# Fitting a minibinder to the side of a four-helix bundle

A protein surface that mixes greasy and polar groups poses two problems at once. A binder has to cover the nonpolar side chains, while leaving the nearby amides, hydroxyls and charges either in water or paired with a suitable partner. The site considered here was of this kind, with exposed isoleucine and methionine lying beside a polar loop and a polar stretch of helix. It belongs to a four-helix bundle protein from an unclassified member of Candidatus Naiadarchaeales, and the sequence may be just one domain of that protein.

Target sequence: MQDYKNLEVYNEAKKLALEIYRITLNFPREEIFGIVQQLRRAALSVGANIAEGSGRKSNSDFLRFLHNSMGSLKEIEHFLVISSELNYLKQIEFMSLHNRLEKVSKMLNSFMQKVAAATNH

The starting design, a minibinder of 92 residues: MPLTPAEREFVRRVFDGIYTGRGISFADVAERAIRAVSGRLASPAFEDLLRRIFRSEAFQRRMRELASEQPDRAELREQFVDLVEEFVAAAQ

This is the structural model for those sequences.
Amino acid sequence: MQDYKNLEVYNEAKKLALEIYRITLNFPREEIFGIVQQLRRAALSVGANIAEGSGRKSNSDFLRFLHNSMGSLKEIEHFLVISSELNYLKQIEFMSLHNRLEKVSKMLNSFMQKVAAATNH
Amino acid sequence: MPLTPAEREFVRRVFDGIYTGRGISFADVAERAIRAVSGRLASPAFEDLLRRIFRSEAFQRRMRELASEQPDRAELREQFVDLVEEFVAAAQ
């Protein structure tokens, strides 16, 4: 079994999810089953899809799961914007999360290109 | 040119307002922070220079990196002041 835990993109996705969990502890209690739940679900899904895809037999299947991870990153972006507009986030927290989101997105896109190149061989 | 001691203190006070500020626009949060301390430690020209710096994508990108890498408020404040000094020097 390929160990996804050694993938740099997985570890950065994990850091993003952990930061989202930490910061959303400060969101209003009425959002526990609202935007907190949605943010945390999307954050966990990034790493989960990388992990599940790494267990697939083909790189074509792996790529399908990696595309799901990209979709979850876009969901996180949306929810962070909404959270900021609702004043649930300090500007500094939004900047920190935005930076990590961009880092993971760039790393995932680069990793997907590598997996796609391996598919053509 | 390095910032004067008064300018450094002004920037520290602006950081305190930014750190507690909320909303999506860094420039808007920074503007409110500048207004809160305006008129004592820095010239109107220096305040306007800071406004231009804080609106720039280059500064905001560096600030996003700093915010994600430095969780300690006191350390982040000093790194913020050093970053502002860097951009002020580049603008002159």

Nothing was measured: all structures were predicted, and each outcome came from comparing the modelled interfaces.

In the starting model, the binder's loop from Gly21 to Ile24 formed hydrogen bonds with the target's Ser84, Asn87 and Gln91. The binder's Tyr19 lay against the target's Ile92, while its Phe26, Met63 and Arg64 gathered around the target's Met95. Farther along binder helix 4, Ala67 and Ser68 met the target's Ser96, Asn99 and Arg100. Every variant was built from the best design so far and compared with it, and all substitutions were in the binder.

## The rim and centre of the contact patch

Changing leucine 76 to tyrosine caused a large predicted loss. Leu76, in binder helix 5, had only grazed the target's Ile92, yet with tyrosine there the complex could not be modelled with confidence. A bigger ring with a polar tip may have fitted poorly beside Ile92 or disturbed the binder's own packing. The starting design was kept.

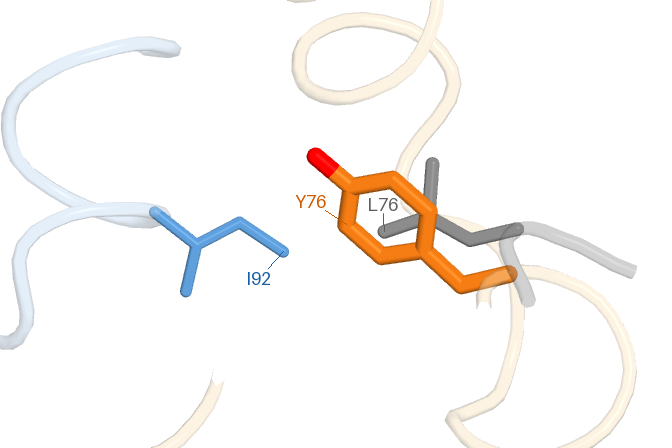
Leucine 76 to tyrosine near the target's Ile92, with the old side chain in gray, the new one in orange and target residues in blue. Here and below, any dashes link polar atoms that lie close in one sampled model; a bond that most other predictions lack is treated as absent in the text.

Serine 25 to aspartate, together with glutamate 65 to aspartate, made predicted binding weaker. Loop residue 25 lost its faint contact with the target's Gln91, while residue 65 stayed at the fringe of the target's Asn99. Elsewhere the binder's Gln70 gained a hydrogen bond to the target's Glu19, but Gly23 lost its backbone bond to Ser84, Met63 left Met95 and Arg64 left His98. Either substitution could have caused this shift, and neither was retained.

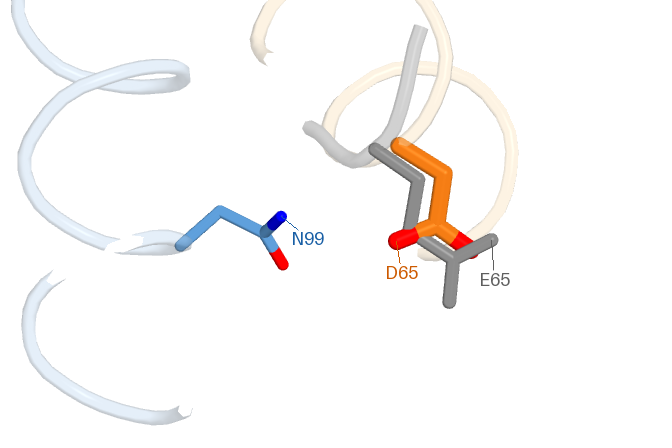
Glutamate 65 to aspartate, shown with the target's Asn99.

Predicted binding was essentially unchanged by isoleucine 24 to valine. In the binder's loop, isoleucine had rested against the target's Val81, Ser84 and Phe94, with backbone hydrogen bonds to Ser84 and Gln91. The shorter valine kept the bond to Ser84 and leaned on Glu85 instead. The isoleucine's nonpolar contacts thus seemed to matter less than their appearance suggested. With no gain, the starting design stayed in place.

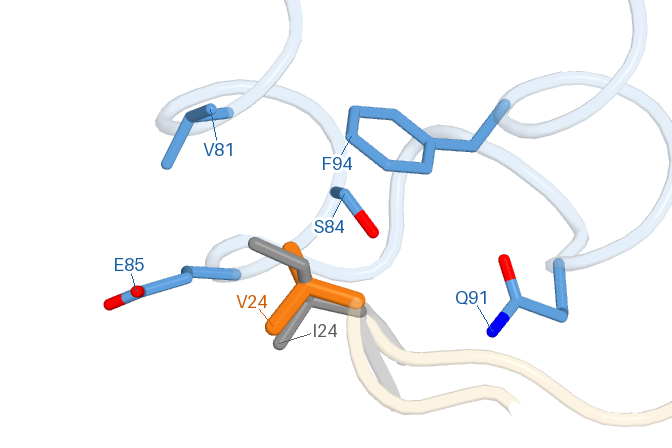
Isoleucine 24 to valine among the target's Val81, Ser84, Glu85, Gln91 and Phe94.

A predicted loss followed from methionine 63 to valine, which was discarded. Both side chains touched the target's Met95 from helix 4, so the contacts alone did not explain the result. Methionine is long and flexible, whereas valine is short, branched and less at home in a helix, and either difference may have counted.

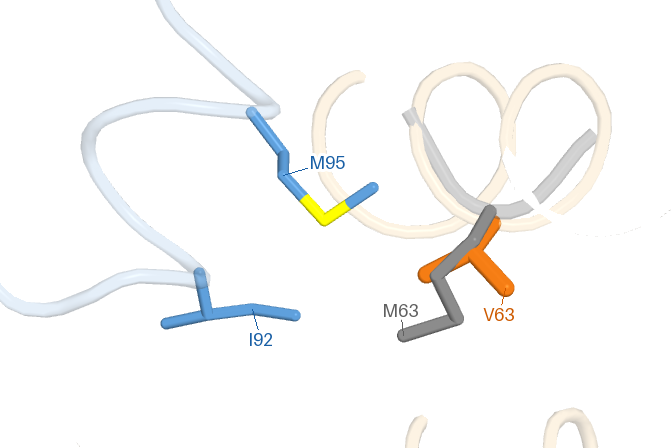
Methionine 63 to valine beside the target's Ile92 and Met95.

With tyrosine 19 to arginine, predicted binding was much weaker. The tyrosine, in binder helix 1, had covered the target's Ile92, and the arginine variant had no reliable placement on the target. The substitution probably removed a useful nonpolar face, and it may also have brought a positive charge near the target's Lys90. Tyr19 was kept.

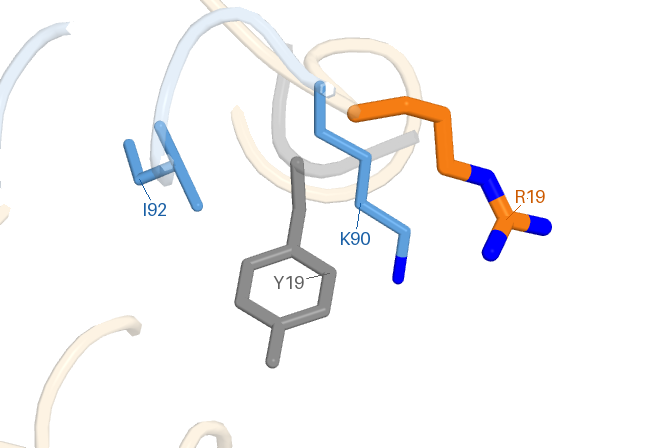
Tyrosine 19 to arginine, with the variant laid onto the earlier design's pose near the target's Lys90 and Ile92.

Leucine 76 to glutamate also brought a large predicted loss and was dropped. The light touch on the target's Ile92 gave way to an uncertain complex. Since both an aromatic and a charged replacement fared badly, this position appeared to suit a medium-sized aliphatic side chain. A residue with little direct contact can still matter, perhaps by supporting the fold behind the interface.

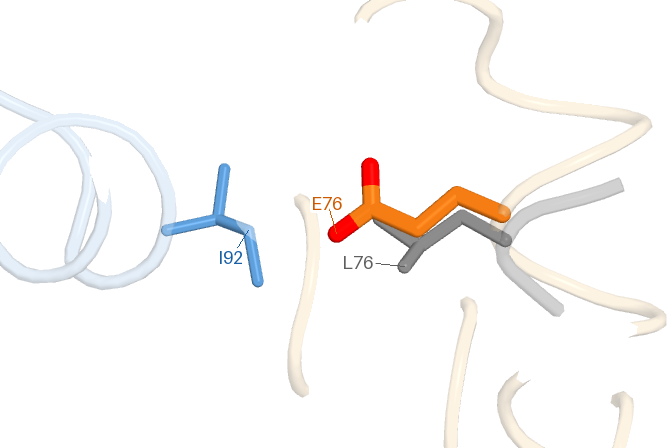
Leucine 76 to glutamate near the target's Ile92.

## The binder's loop and the helices beside it

Combining glycine 21 to serine with isoleucine 24 to glycine left predicted binding about level. Ser21 preserved the backbone-to-backbone hydrogen bond with the target's Gln91, while Gly24 gave up the isoleucine's contacts and merely brushed Gln91. The binder's Arg22 lost its bond to the Asn87 backbone, settling against the target's Leu89 and near the like charge of Lys90. Gly23 also lost its bond to Ser84, and Val29 its contact with Gln91.

The pair was not adopted. Its neutral outcome again suggested that position 24 needed no large side chain, although the serine might have masked a cost.

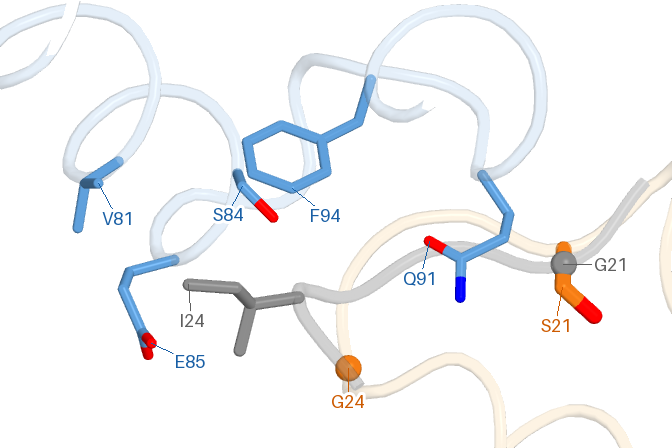
Isoleucine 24 to glycine and glycine 21 to serine, with the target's Val81, Ser84, Glu85, Gln91 and Phe94.

Glycine 23 to leucine weakened predicted binding. The glycine's backbone had hydrogen-bonded to the target's Ser84, whereas the leucine variant could not be positioned with any certainty. Glycine can adopt backbone angles that other residues resist and lets a chain approach its partner closely, so the loop may have depended on either property. Gly23 remained.

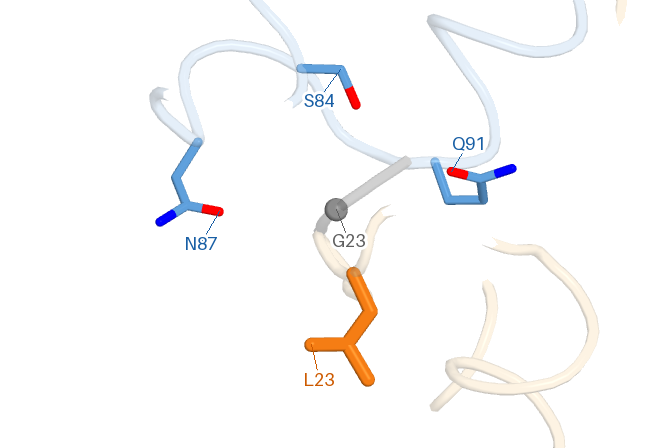
Glycine 23 to leucine beside the target's Ser84, Asn87 and Gln91.

The variant carrying tyrosine 19 to lysine and arginine 64 to aspartate showed a large predicted loss and was set aside. Tyr19 had contacted the target's Ile92, and Arg64 its Met95 and His98, but no dependable arrangement emerged with the replacements. Lysine resembled the earlier arginine at position 19 and could have been enough to cause the loss. The variant therefore said little about aspartate at 64.

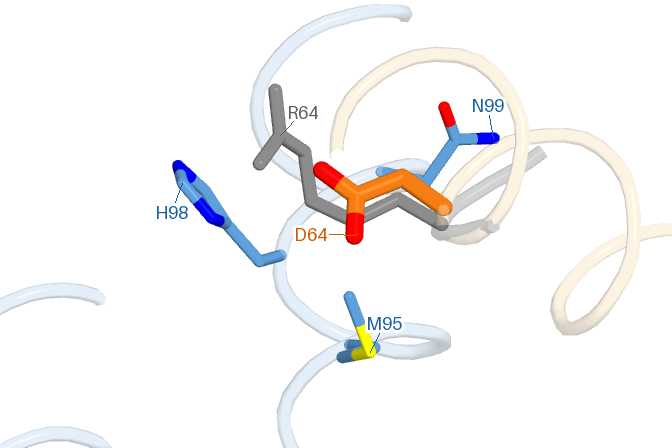
Arginine 64 to aspartate, with the variant laid onto the earlier design's pose near the target's Met95, His98 and Asn99.

Predicted binding fell sharply with valine 29 to glutamate. From binder helix 2, the valine had pressed against the target's Gln91, and the glutamate variant yielded no trustworthy model of the complex. Glutamate can hydrogen-bond to glutamine, but in a sheltered position that may not repay the cost of stripping water from its charge. The valine was retained.

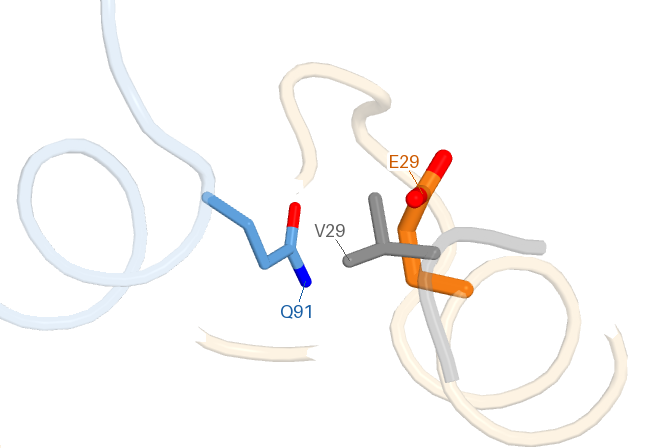
Valine 29 to glutamate next to the target's Gln91.

Glycine 23 to phenylalanine, paired with methionine 63 to phenylalanine, produced a large predicted loss. The original residues had supplied a backbone bond to the target's Ser84 and contact with its Met95, and with the two rings the binding geometry became uncertain. Crowding was plausible, though both positions had already responded badly to other substitutions and the blame could not be divided. The starting design was still the best design so far.

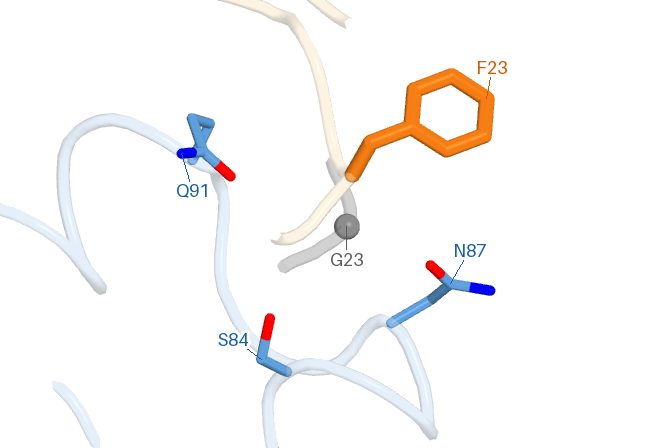
Glycine 23 to phenylalanine, shown with the target's Ser84, Asn87 and Gln91.

## Helix 4 and the loop across the target's last helix

Isoleucine 24 to proline and arginine 64 to glutamate together gave a large predicted gain. Pro24 rested on the target's Glu85 in place of the isoleucine's former contacts. Glu64 kept the arginine's contact with the target's Met95 and His98 and added a hydrogen bond to His98. The binder's Gln60 also came against Met95, while Ser68 lost its contact with Ser96 and its backbone bond to Arg100.

Glutamate seemed to suit a mixed patch, with its methylene groups beside methionine and its carboxylate available to histidine. Proline may have stiffened the loop. This variant could not separate their contributions, and both were carried forward in the new best design so far.

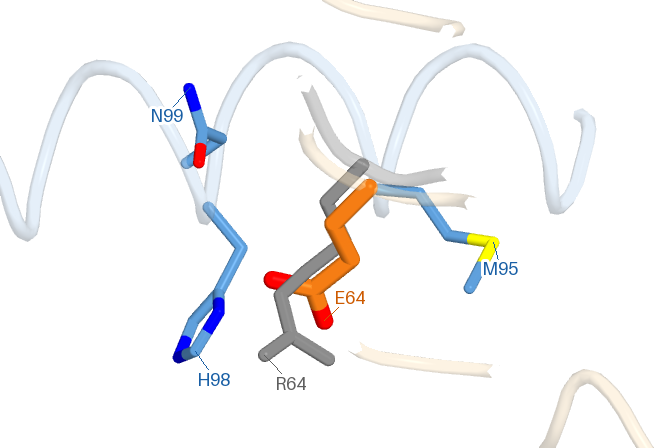
Arginine 64 to glutamate facing the target's Met95, His98 and Asn99.

Next, glutamate 64 to leucine with serine 68 to isoleucine made predicted binding much weaker. Glu64 and Ser68 had hydrogen-bonded to the target's His98 and Asn99 respectively, and without them the model found no convincing fit. Neither new side chain could form such a bond, and isoleucine also added bulk close to the target's helix. Either might have been responsible, and both were rejected.

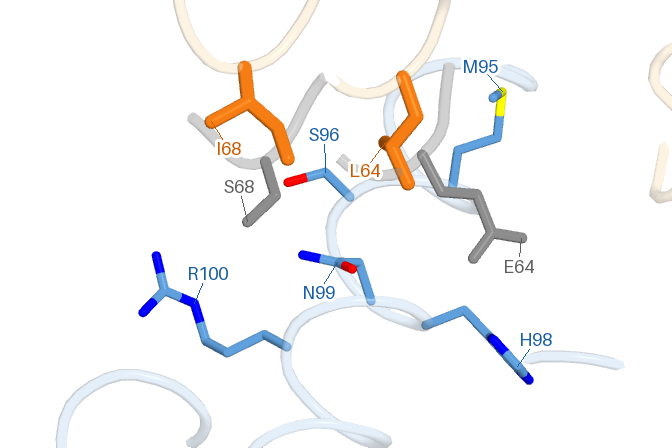
Glutamate 64 to leucine and serine 68 to isoleucine, with the target's Met95, Ser96, His98, Asn99 and Arg100.

A large predicted loss came from threonine 20 to tryptophan plus glycine 21 to histidine. Thr20, in helix 1, had skimmed the target's Lys90, but tryptophan found no consistent partner. His21 kept the backbone bond to the target's Gln91. However, the binder's Arg22 and Gly23 lost their bonds to Asn87, and Val29 parted from Gln91, although Ser68 regained contact with Ser96. The added bulk apparently unsettled the loop, and the pair went no further.

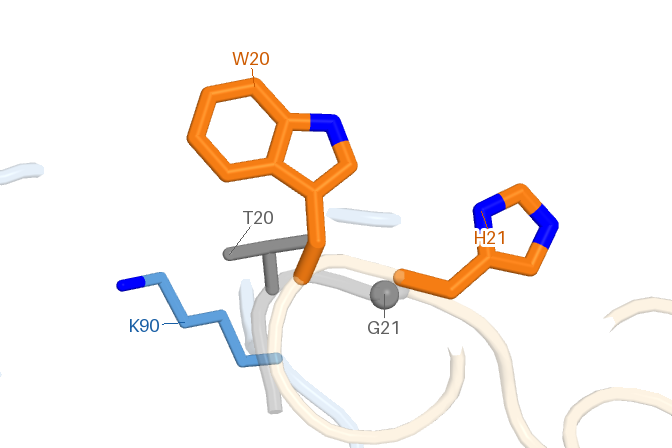
Glycine 21 to histidine and threonine 20 to tryptophan near the target's Lys90.

Predicted binding was weaker for serine 25 to threonine combined with glutamate 64 to arginine. Thr25, like serine, only just reached the target's Gln91. The restored arginine touched the target's Met95, His98 and Asn99 but made no hydrogen bond to His98. The binder's Ser68 regained its backbone bond to Arg100, and Leu76 closed in on Ile92, without offsetting the loss. Because Pro24 was still present, the result pointed toward a benefit from Glu64, though the threonine left some doubt. Neither substitution was kept.

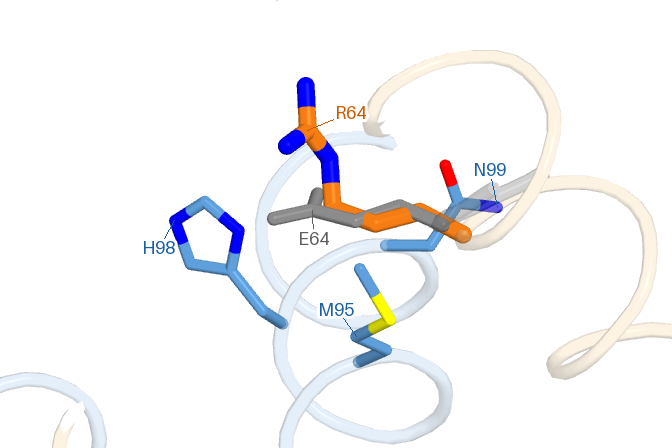
Glutamate 64 to arginine beside the target's Met95, His98 and Asn99.

Glutamate 64 to threonine, made alone, led to a predicted loss. Threonine touched the target's Met95 and Asn99 but no longer reached His98. Contacts also disappeared between the binder's Tyr19 and Ile92, Gln60 and Met95, and Ala67 and Ser96. This isolated an advantage of glutamate over threonine, plausibly its combination of reach and a hydrogen-bond acceptor. Glu64 stayed.

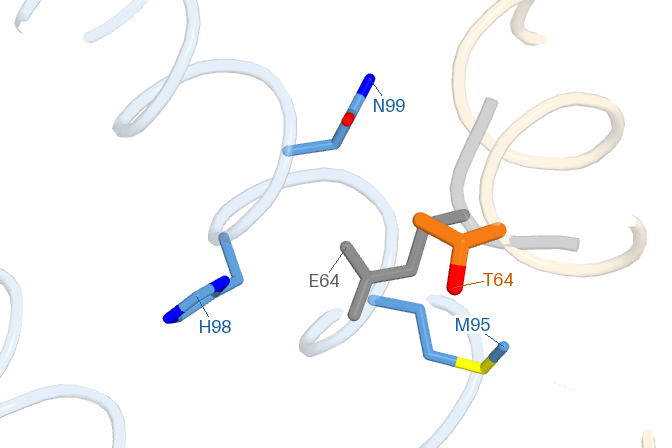
Glutamate 64 to threonine, shown with the target's Met95, His98 and Asn99.

Serine 68 to glycine made predicted binding stronger and was adopted. The serine had touched and hydrogen-bonded to the target's Asn99, whereas glycine lay only lightly against Ser96, Asn99 and Arg100. Its neighbours gained instead: the binder's Ala67 contacted Met95 and formed a backbone hydrogen bond to Ser96, and Glu69 made a salt bridge with the target's Lys103. Removing the side chain may have let the end of helix 4 settle more favorably, an interpretation that also fitted the loss in the variant containing Ile68.

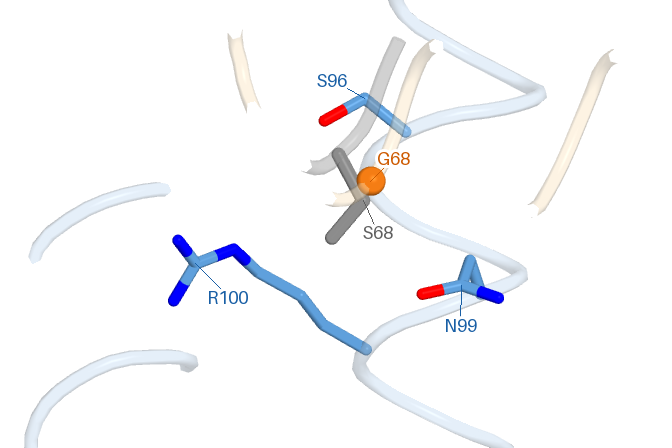
Serine 68 to glycine opposite the target's Ser96, Asn99 and Arg100.

## The interface as a whole

The best design overall carried isoleucine 24 to proline, arginine 64 to glutamate and serine 68 to glycine. Its interface was modelled with confidence, and its predicted binding was much stronger than that of the starting design.

Final sequence: MPLTPAEREFVRRVFDGIYTGRGPSFADVAERAIRAVSGRLASPAFEDLLRRIFRSEAFQRRMEELAGEQPDRAELREQFVDLVEEFVAAAQ

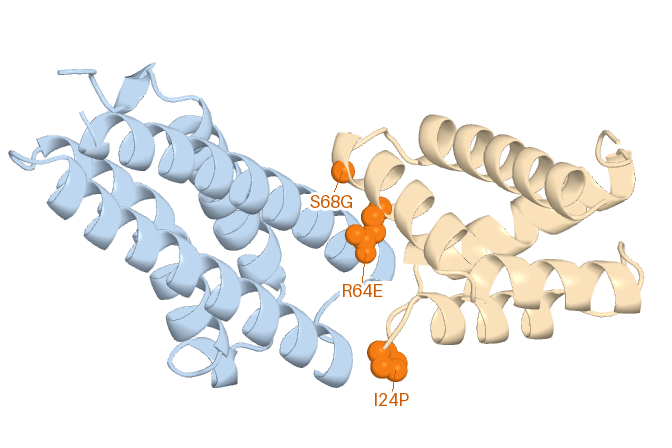
The whole final complex, with the target in pale blue, the binder in pale orange and the side chains that differ from the start as orange spheres.

The predictions favored nonpolar cover for the target's Ile92, supplied by the binder's Ile18, Tyr19 and Leu76. The target's Met95 was enclosed by Phe26, Gln60, Met63, Glu64 and Ala67, with flexible methionine preferred to valine at 63. Binder residues 21 to 23 held the target's Ser84, Asn87, Tyr88 and Gln91 through hydrogen bonds involving backbone groups. Here the models favored glycine at 23 and a small nonpolar residue at 29, while position 24 tolerated several side chains.

Along the target's polar helix face, the predictions favored glutamate at binder position 64 to reach His98, despite the nearby negative charge of the target's Glu102. They also favored glycine at 68, which was accompanied by a salt bridge from Glu69 to the target's Lys103. The features to avoid, by these predictions, were charged replacements at 19, 29 and 76, a large aromatic ring at 76, and bulk at 23. Evidence from paired substitutions also argued, less firmly, against large side chains at 20, 21 and 68.